# Mutating a minibinder against a bacterial CBS domain protein

The starting design was a helical minibinder of 91 residues, set against a bacterial CBS domain-containing protein.

Target: MLFRKRAWDLMRDDFATVDEAASLAEAVRALRASQKKAPENNVVLVMGKSGGKDVLKGVVSVWTVLAALDENVLRDPELKVAREGDFDKAFARASAVCTHTPLDTHMEPDVPTLKPNDPMPVVLELFLRRRRGWAVVQENGKVLGVILVADLYRELSGDIAAAL

Starting binder: HEFDYADIYEAFREIARAVAADDPSAEELIDRKVAELERRAPPEQVRDFDESLTEESFERQVERHGGSGASRRRARRLYRRLKRLLRRILR

Folding the sequences together gives this model.
Amino acid sequence: MLFRKRAWDLMRDDFATVDEAASLAEAVRALRASQKKAPENNVVLVMGKSGGKDVLKGVVSVWTVLAALDENVLRDPELKVAREGDFDKAFARASAVCTHTPLDTHMEPDVPTLKPNDPMPVVLELFLRRRRGWAVVQENGKVLGVILVADLYRELSGDIAAAL
Amino acid sequence: HEFDYADIYEAFREIARAVAADDPSAEELIDRKVAELERRAPPEQVRDFDESLTEESFERQVERHGGSGASRRRARRLYRRLKRLLRRILR
Repeated sequence: MLFRKRAWDLMRDDFATVDEAASLAEAVRALRASQKKAPENNVVLVMGKSGGKDVLKGVVSVWTVLAALDENVLRDPELKVAREGDFDKAFARASAVCTHTPLDTHMEPDVPTLKPNDPMPVVLELFLRRRRGWAVVQENGKVLGVILVADLYRELSGDIAAAL
Repeated sequence: HEFDYADIYEAFREIARAVAADDPSAEELIDRKVAELERRAPPEQVRDFDESLTEESFERQVERHGGSGASRRRARRLYRRLKRLLRRILR
């Protein structure tokens, strides 16, 4: 049973994408939209073109967004001396900055990848080695889906829970 | 052969979506897709996909593509049709 399962069996195709020319704010909107369909979605794929074909350039994850907010809000020197009311204004300013922030300064370009035919031991090894919440399933430059660590956990823990 | 494993999976994904949508032509789609795989896909990759495809995995994929209303009995029947045809072309 587990021996027969491959990455394609675990992957989802409801993942969010944005163009590489998009802003960080656009990536956040795409991620939030995907979470309405599947709350566990935690990553947006940043797509570009190479030779007329779609190419994965990197990802924007929930951590990418939180790190950008930390950089633009929580580490703002004005905020360190601000009163509590000023915190809301600083957050609004940082949010507006994200509207104009290009993705290449924030995206994670080193994306864990799998092939659709990769067996479960290969999938598990990749997640344990890379310690990301996602992996992209692709073949010959074509993105087919995303595996979330929640999906992998749910699949593997079901067998563990059933073992007696 | 110009198809790779991604093309085999995409043919399957189209089938799963048709089943999830209760498409009355899903049987014809299965027949057409399998015929296309026979012509264009490497037999060893089709065999590998067939060996990895289970009733459980098929039902999960149907549910994933919005099959909350899809009949479980119909999905089982279409799974058996798909497997029968795959096994036939792999002989």

Binder helix 1 lay across the target's W8, M11 and L144, while helices 3 and 4 closed around W8 and faced the charged target residues R6, D9 and D13. All structures and effects here were predicted by computation, not measured, and real binding may differ. Each round mutated the baseline, the best design up to then.

## The face around target W8 and D13

Round 1 combined Y9F, R13K and D48T. Binder Y9 had packed against target W8 and M11, R13 had paired with target D13 and hydrogen-bonded to the L144 backbone, and D48 had paired with target R6. The variant gave a large loss in predicted affinity. No reliable pose emerged, leaving the cause open.

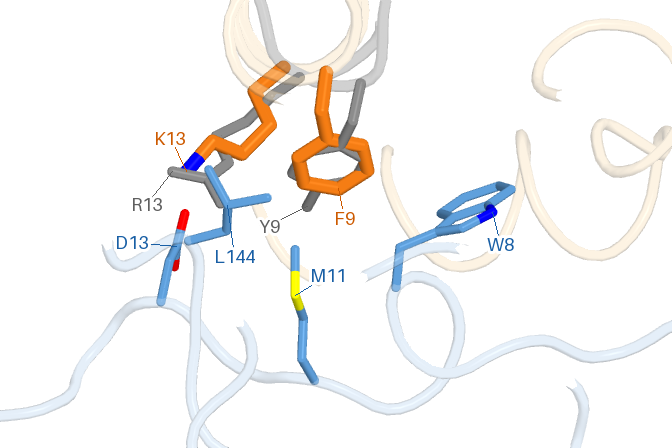
Y9F and R13K near target W8, M11, D13 and L144, with old side chains gray, new ones orange and target residues blue. These views use one predicted model apiece and draw its polar contacts as dashes; a bond that most other predictions lack is treated as absent in the text.

In round 2 the mutations were H65R and R73S. H65, in helix 4, had hydrogen-bonded to target D13, while R73 had no stable contact. Predicted binding improved, and both entered the baseline. R65 formed a salt bridge with D13, and binder Y9 gained a hydrogen bond to it. Matching that carboxylate with a positive charge probably helped, though R73S was not tested separately.

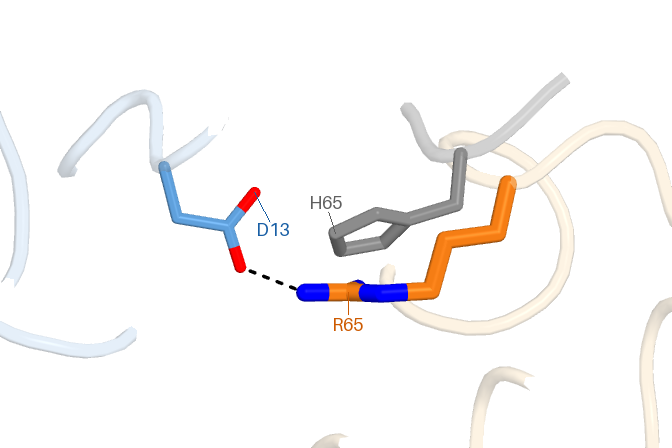
H65R beside target D13.

## Helix 1 and the flanking arginines

Round 3 paired A6M with E10D. Binder A6 had rested against target E139 and L144, and E10 against K142. Bearing these substitutions, the binder was predicted to bind far less strongly. Its placement was uncertain, but methionine may have been too large for the alanine's space.

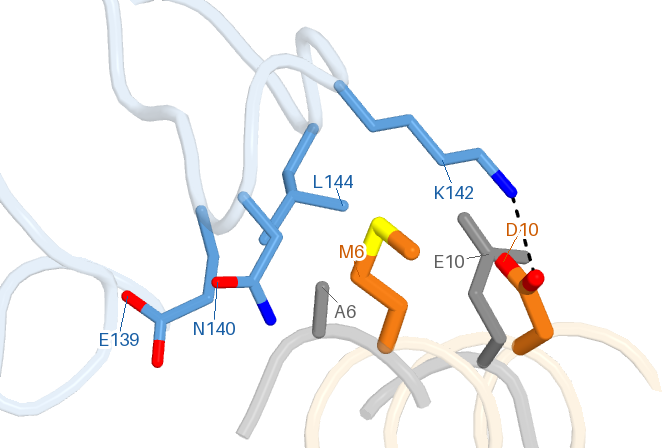
A6M and E10D near target E139, N140, K142 and L144.

Round 4 tried R13H and R60N. R13 by then only grazed target D13, and R60 bridged to target D9 near the like-charged K5. Together the changes sharply decreased predicted affinity. The model could not place the binder convincingly, possibly because two positive charges facing aspartates were gone.

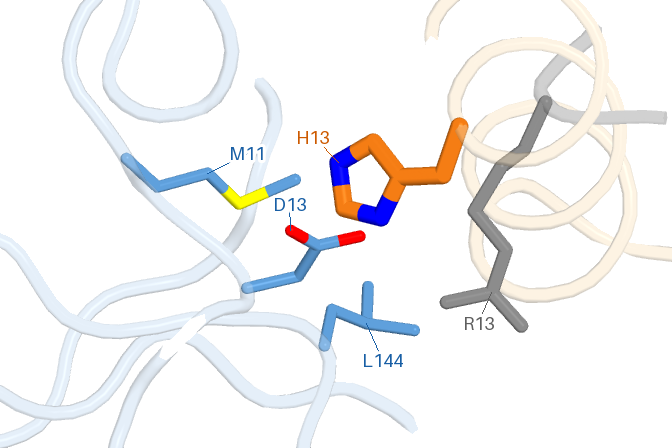
R13H near target M11, D13 and L144.

Round 5 introduced E10A and R65Y, replacing a contact with target K142 and a salt bridge to target D13. According to the prediction, this made the binder much worse at holding the target. No dependable pose remained, and losing the charge at 65 was a plausible cause.

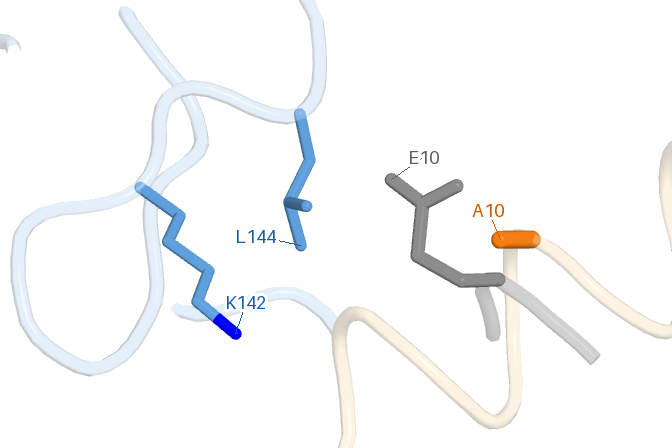
E10A near target K142 and L144.

Round 6 made A6N and R60H, at the alanine against target E139 and L144 and the arginine paired with target D9. The variant showed far poorer predicted binding, again without a settled pose. Crowding at 6 or the loss of the arginine could have been responsible.

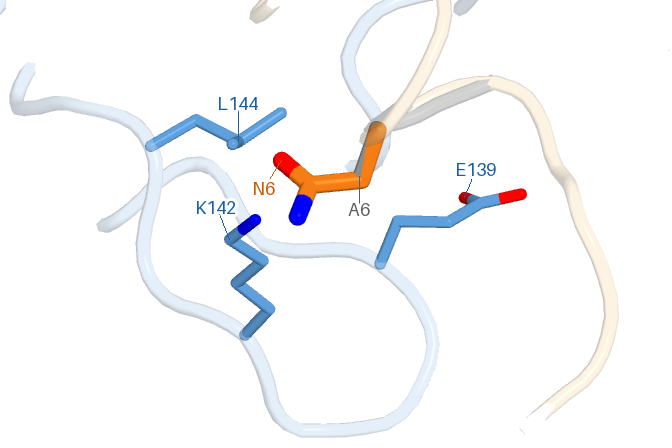
A6N, laid onto the earlier design's pose, near target E139, K142 and L144.

## The N-terminal loop and target E139

Round 7 combined D4M and Y9M. Binder D4 had hydrogen-bonded to target N140 beside the like-charged E139, and Y9 had touched target W8, M11 and D13. The result was a large drop in predicted affinity. M4 lay against E139 and N140, while M9 kept only W8. Both side-chain hydrogen bonds were lost, which new backbone bonds elsewhere apparently did not offset.

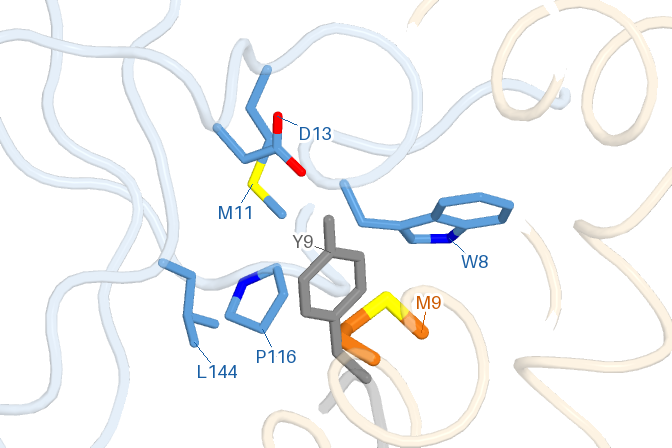
Y9M among target W8, M11, D13, P116 and L144.

Round 8 examined D4S, at the same contact with target E139 and N140, and F12L, at a ring lying against target W8. Predicted binding worsened greatly. S4 hardly reached either neighbour, while L12 still met W8. The missing N140 bond or the smaller surface at 12 may have mattered.

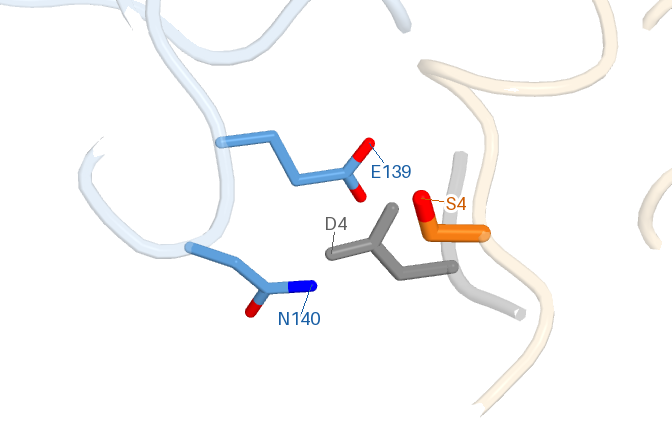
D4S beside target E139 and N140.

Round 9 brought D4R and A6S, both at residues touching target E139. With these substitutions, the binder was expected to bind less strongly. S6 hydrogen-bonded to E139, but R4 merely packed against it, with no salt bridge and no bond to N140. Hydrogen bonds to target N117 also disappeared. Reversing the charge at 4 thus offered no evident rescue.

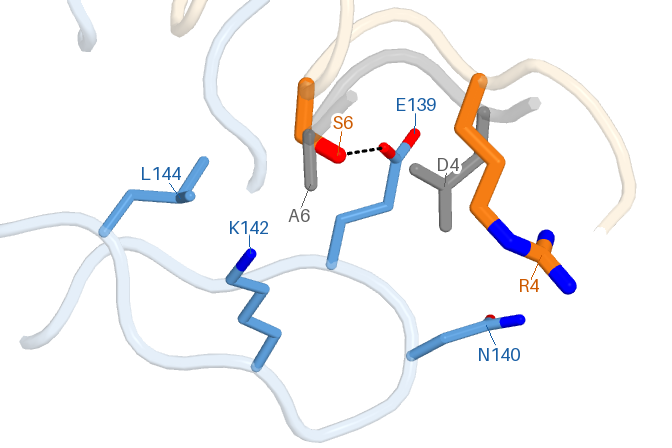
A6S and D4R near target E139, N140, K142 and L144.

## Helix 4 and the segment from target W8 to D13

Round 10 made D50A and Q61K. D50 had no lasting contact, and Q61 had packed against target W8 and hydrogen-bonded to D9. The changes increased predicted affinity, and both were carried forward. K61 hydrogen-bonded to the backbone of target W8, D9 and M11. Lysine's ammonium group suits a cluster of carbonyl oxygens, making it the likelier contributor.

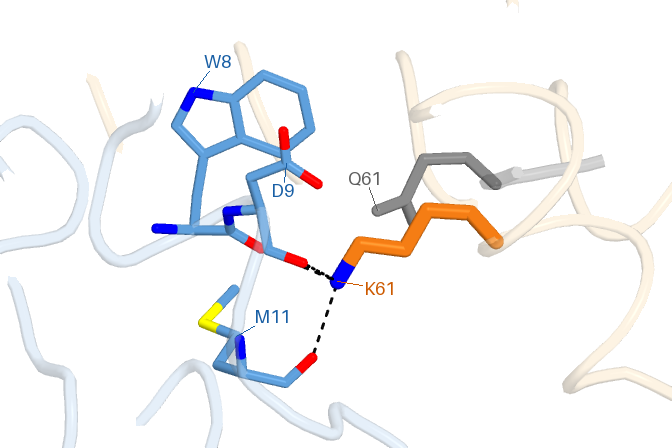
Q61K beside target W8, D9 and M11.

Round 11 combined E10Y, R13E and R64Y. E10 had brushed target L144, R13 had hydrogen-bonded to the target D13 backbone, and R64 had lain against target R12. The model judged the binder much worse at holding the target and found no trustworthy pose. A glutamate facing D13 would probably be repelled, although the other mutations could also have hurt.

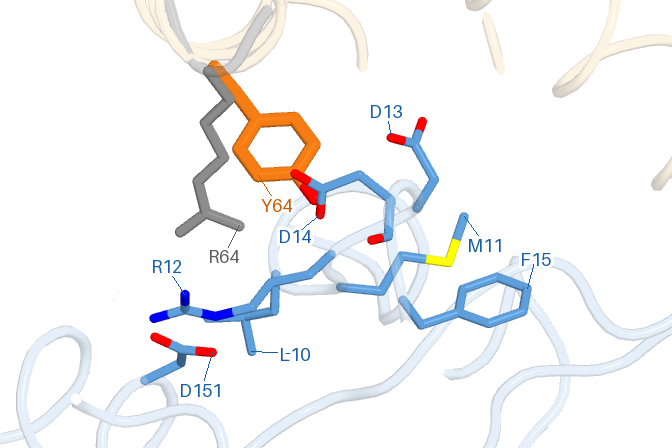
R64Y, laid onto the earlier design's pose, near target residues L10 through F15 and D151.

Round 12 tested F49I and K61I. Both old residues had touched target W8, and K61 had also bonded to the nearby backbone. This variant showed far poorer predicted binding and no clear pose. Isoleucine could supply neither the ring nor the ammonium group, and either loss might explain the result.

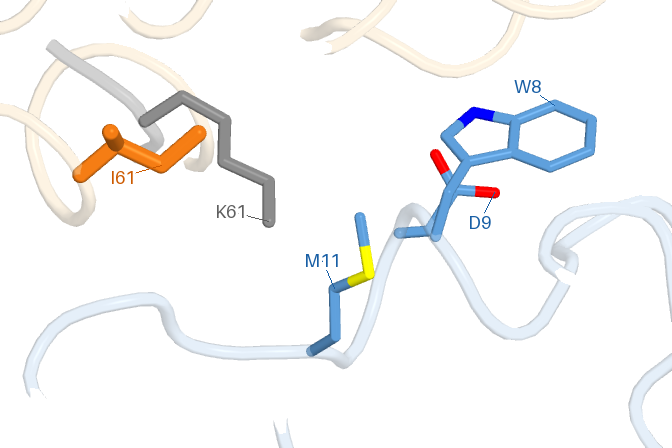
K61I beside target W8, D9 and M11.

## Helix 1 along target K142 and L144

Round 13 paired A6G with E10S. A6 had packed against target E139, K142 and L144, while E10 only skimmed L144. Predicted affinity came out about level, and the baseline was retained. Both new residues made only faint contacts, suggesting that small residues were tolerated here and the glutamate contributed little.

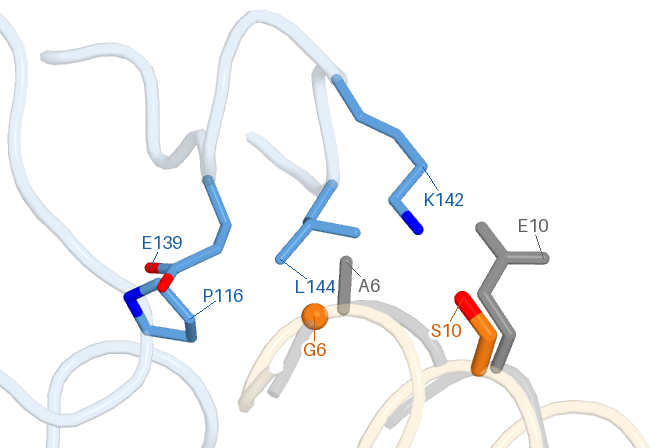
A6G and E10S near target P116, E139, K142 and L144.

In round 14 the mutations were A6Y, Y9F and S57N. A6 had sat against target E139, K142 and L144, Y9 had hydrogen-bonded to target D13, and S57 had touched target W8 and D9. Modelled binding worsened sharply. Y6 lost E139, F9 lost D13, and N57 kept D9 but lost W8. Bulk at 6 and the missing hydroxyl at 9 were both plausible causes.

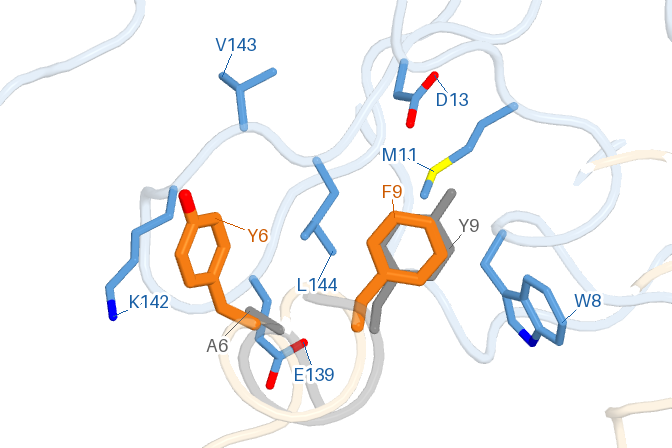
Y9F and A6Y near target W8, M11, D13, E139, K142, V143 and L144.

Round 15 made Y5S and Y9F. Y5 had packed against target W8, P116, N117 and E139, and Y9 against W8, M11 and D13. So substituted, the binder was predicted to bind much less strongly. S5 only hydrogen-bonded to E139, and F9 shifted toward P116 and N117, leaving M11 and D13. One ring apparently could not cover for two.

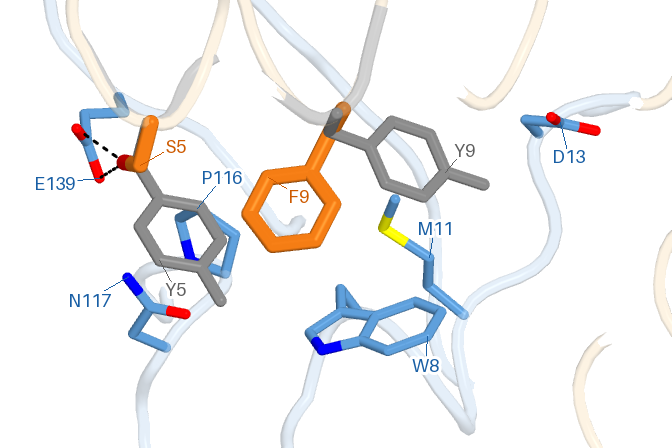
Y9F and Y5S near target W8, M11, D13, P116, N117 and E139.

Round 16 combined F3M, E10L and E38A. Only E10 had any steady contact, a light one with target L144. The changes raised predicted affinity, and all joined the baseline. L10 packed against L144, and binder Y5 and A6 gained backbone hydrogen bonds to E139. A hydrophobic partner for L144 was a likely benefit, though the other mutations may have contributed.

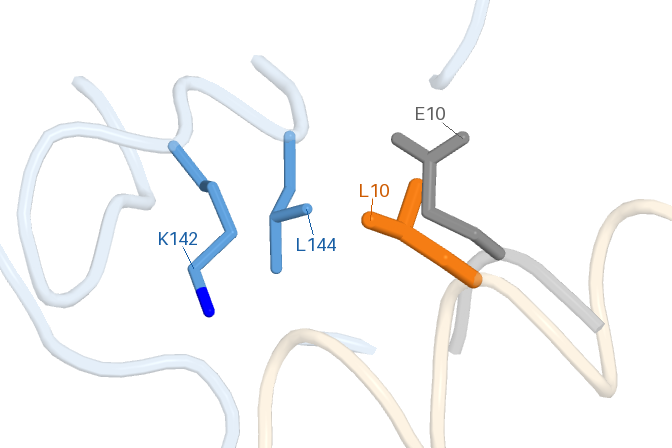
E10L beside target K142 and L144.

Round 17 tried D4S, P43L and G69P. D4 had hydrogen-bonded to target N140 and by then also formed a salt bridge with K142, while the other two made no stable contact. According to the prediction, the binder became worse at holding the target. S4 lost both bonds, a plausible cause, although the other mutations could have disturbed the fold.

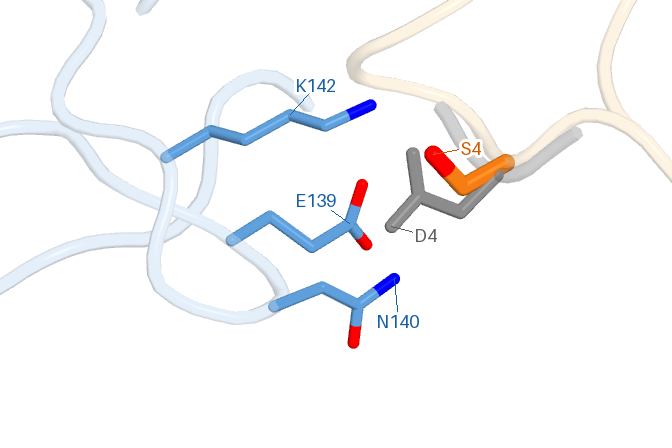
D4S near target E139, N140 and K142.

## The whole interface

The best design came from round 16 and carried F3M, E10L, E38A, D50A, Q61K, H65R and R73S. Its predicted binding was far better than at the start, with a confidently modelled interface.

Final binder: HEMDYADIYLAFREIARAVAADDPSAEELIDRKVAELARRAPPEQVRDFAESLTEESFERKVERRGGSGASRSRARRLYRRLKRLLRRILR

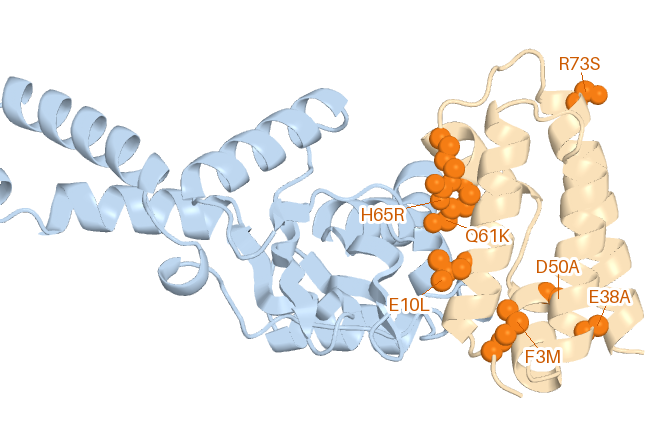
The final complex, with the target pale blue, the binder pale orange and side chains that differ from the start as orange spheres.

The predictions favored enclosing target W8 with aromatic residues at binder positions 5, 9 and 49, with the Y9 hydroxyl also reaching target D13. They favored positive charge along the target's acidic segment: R13 and R65 at D13, R60 at D9, and K61 at D13 and the neighbouring backbone. At the other edge, they favored a small residue at binder position 6, leucine at 10 against target L144, and aspartate at 4 for N140 and K142.

Variants that enlarged position 6, replaced D4 or either tyrosine, or removed those positive charges all fared worse in the model. These are the changes to avoid, with the caution that every round made several mutations, so no single effect was isolated.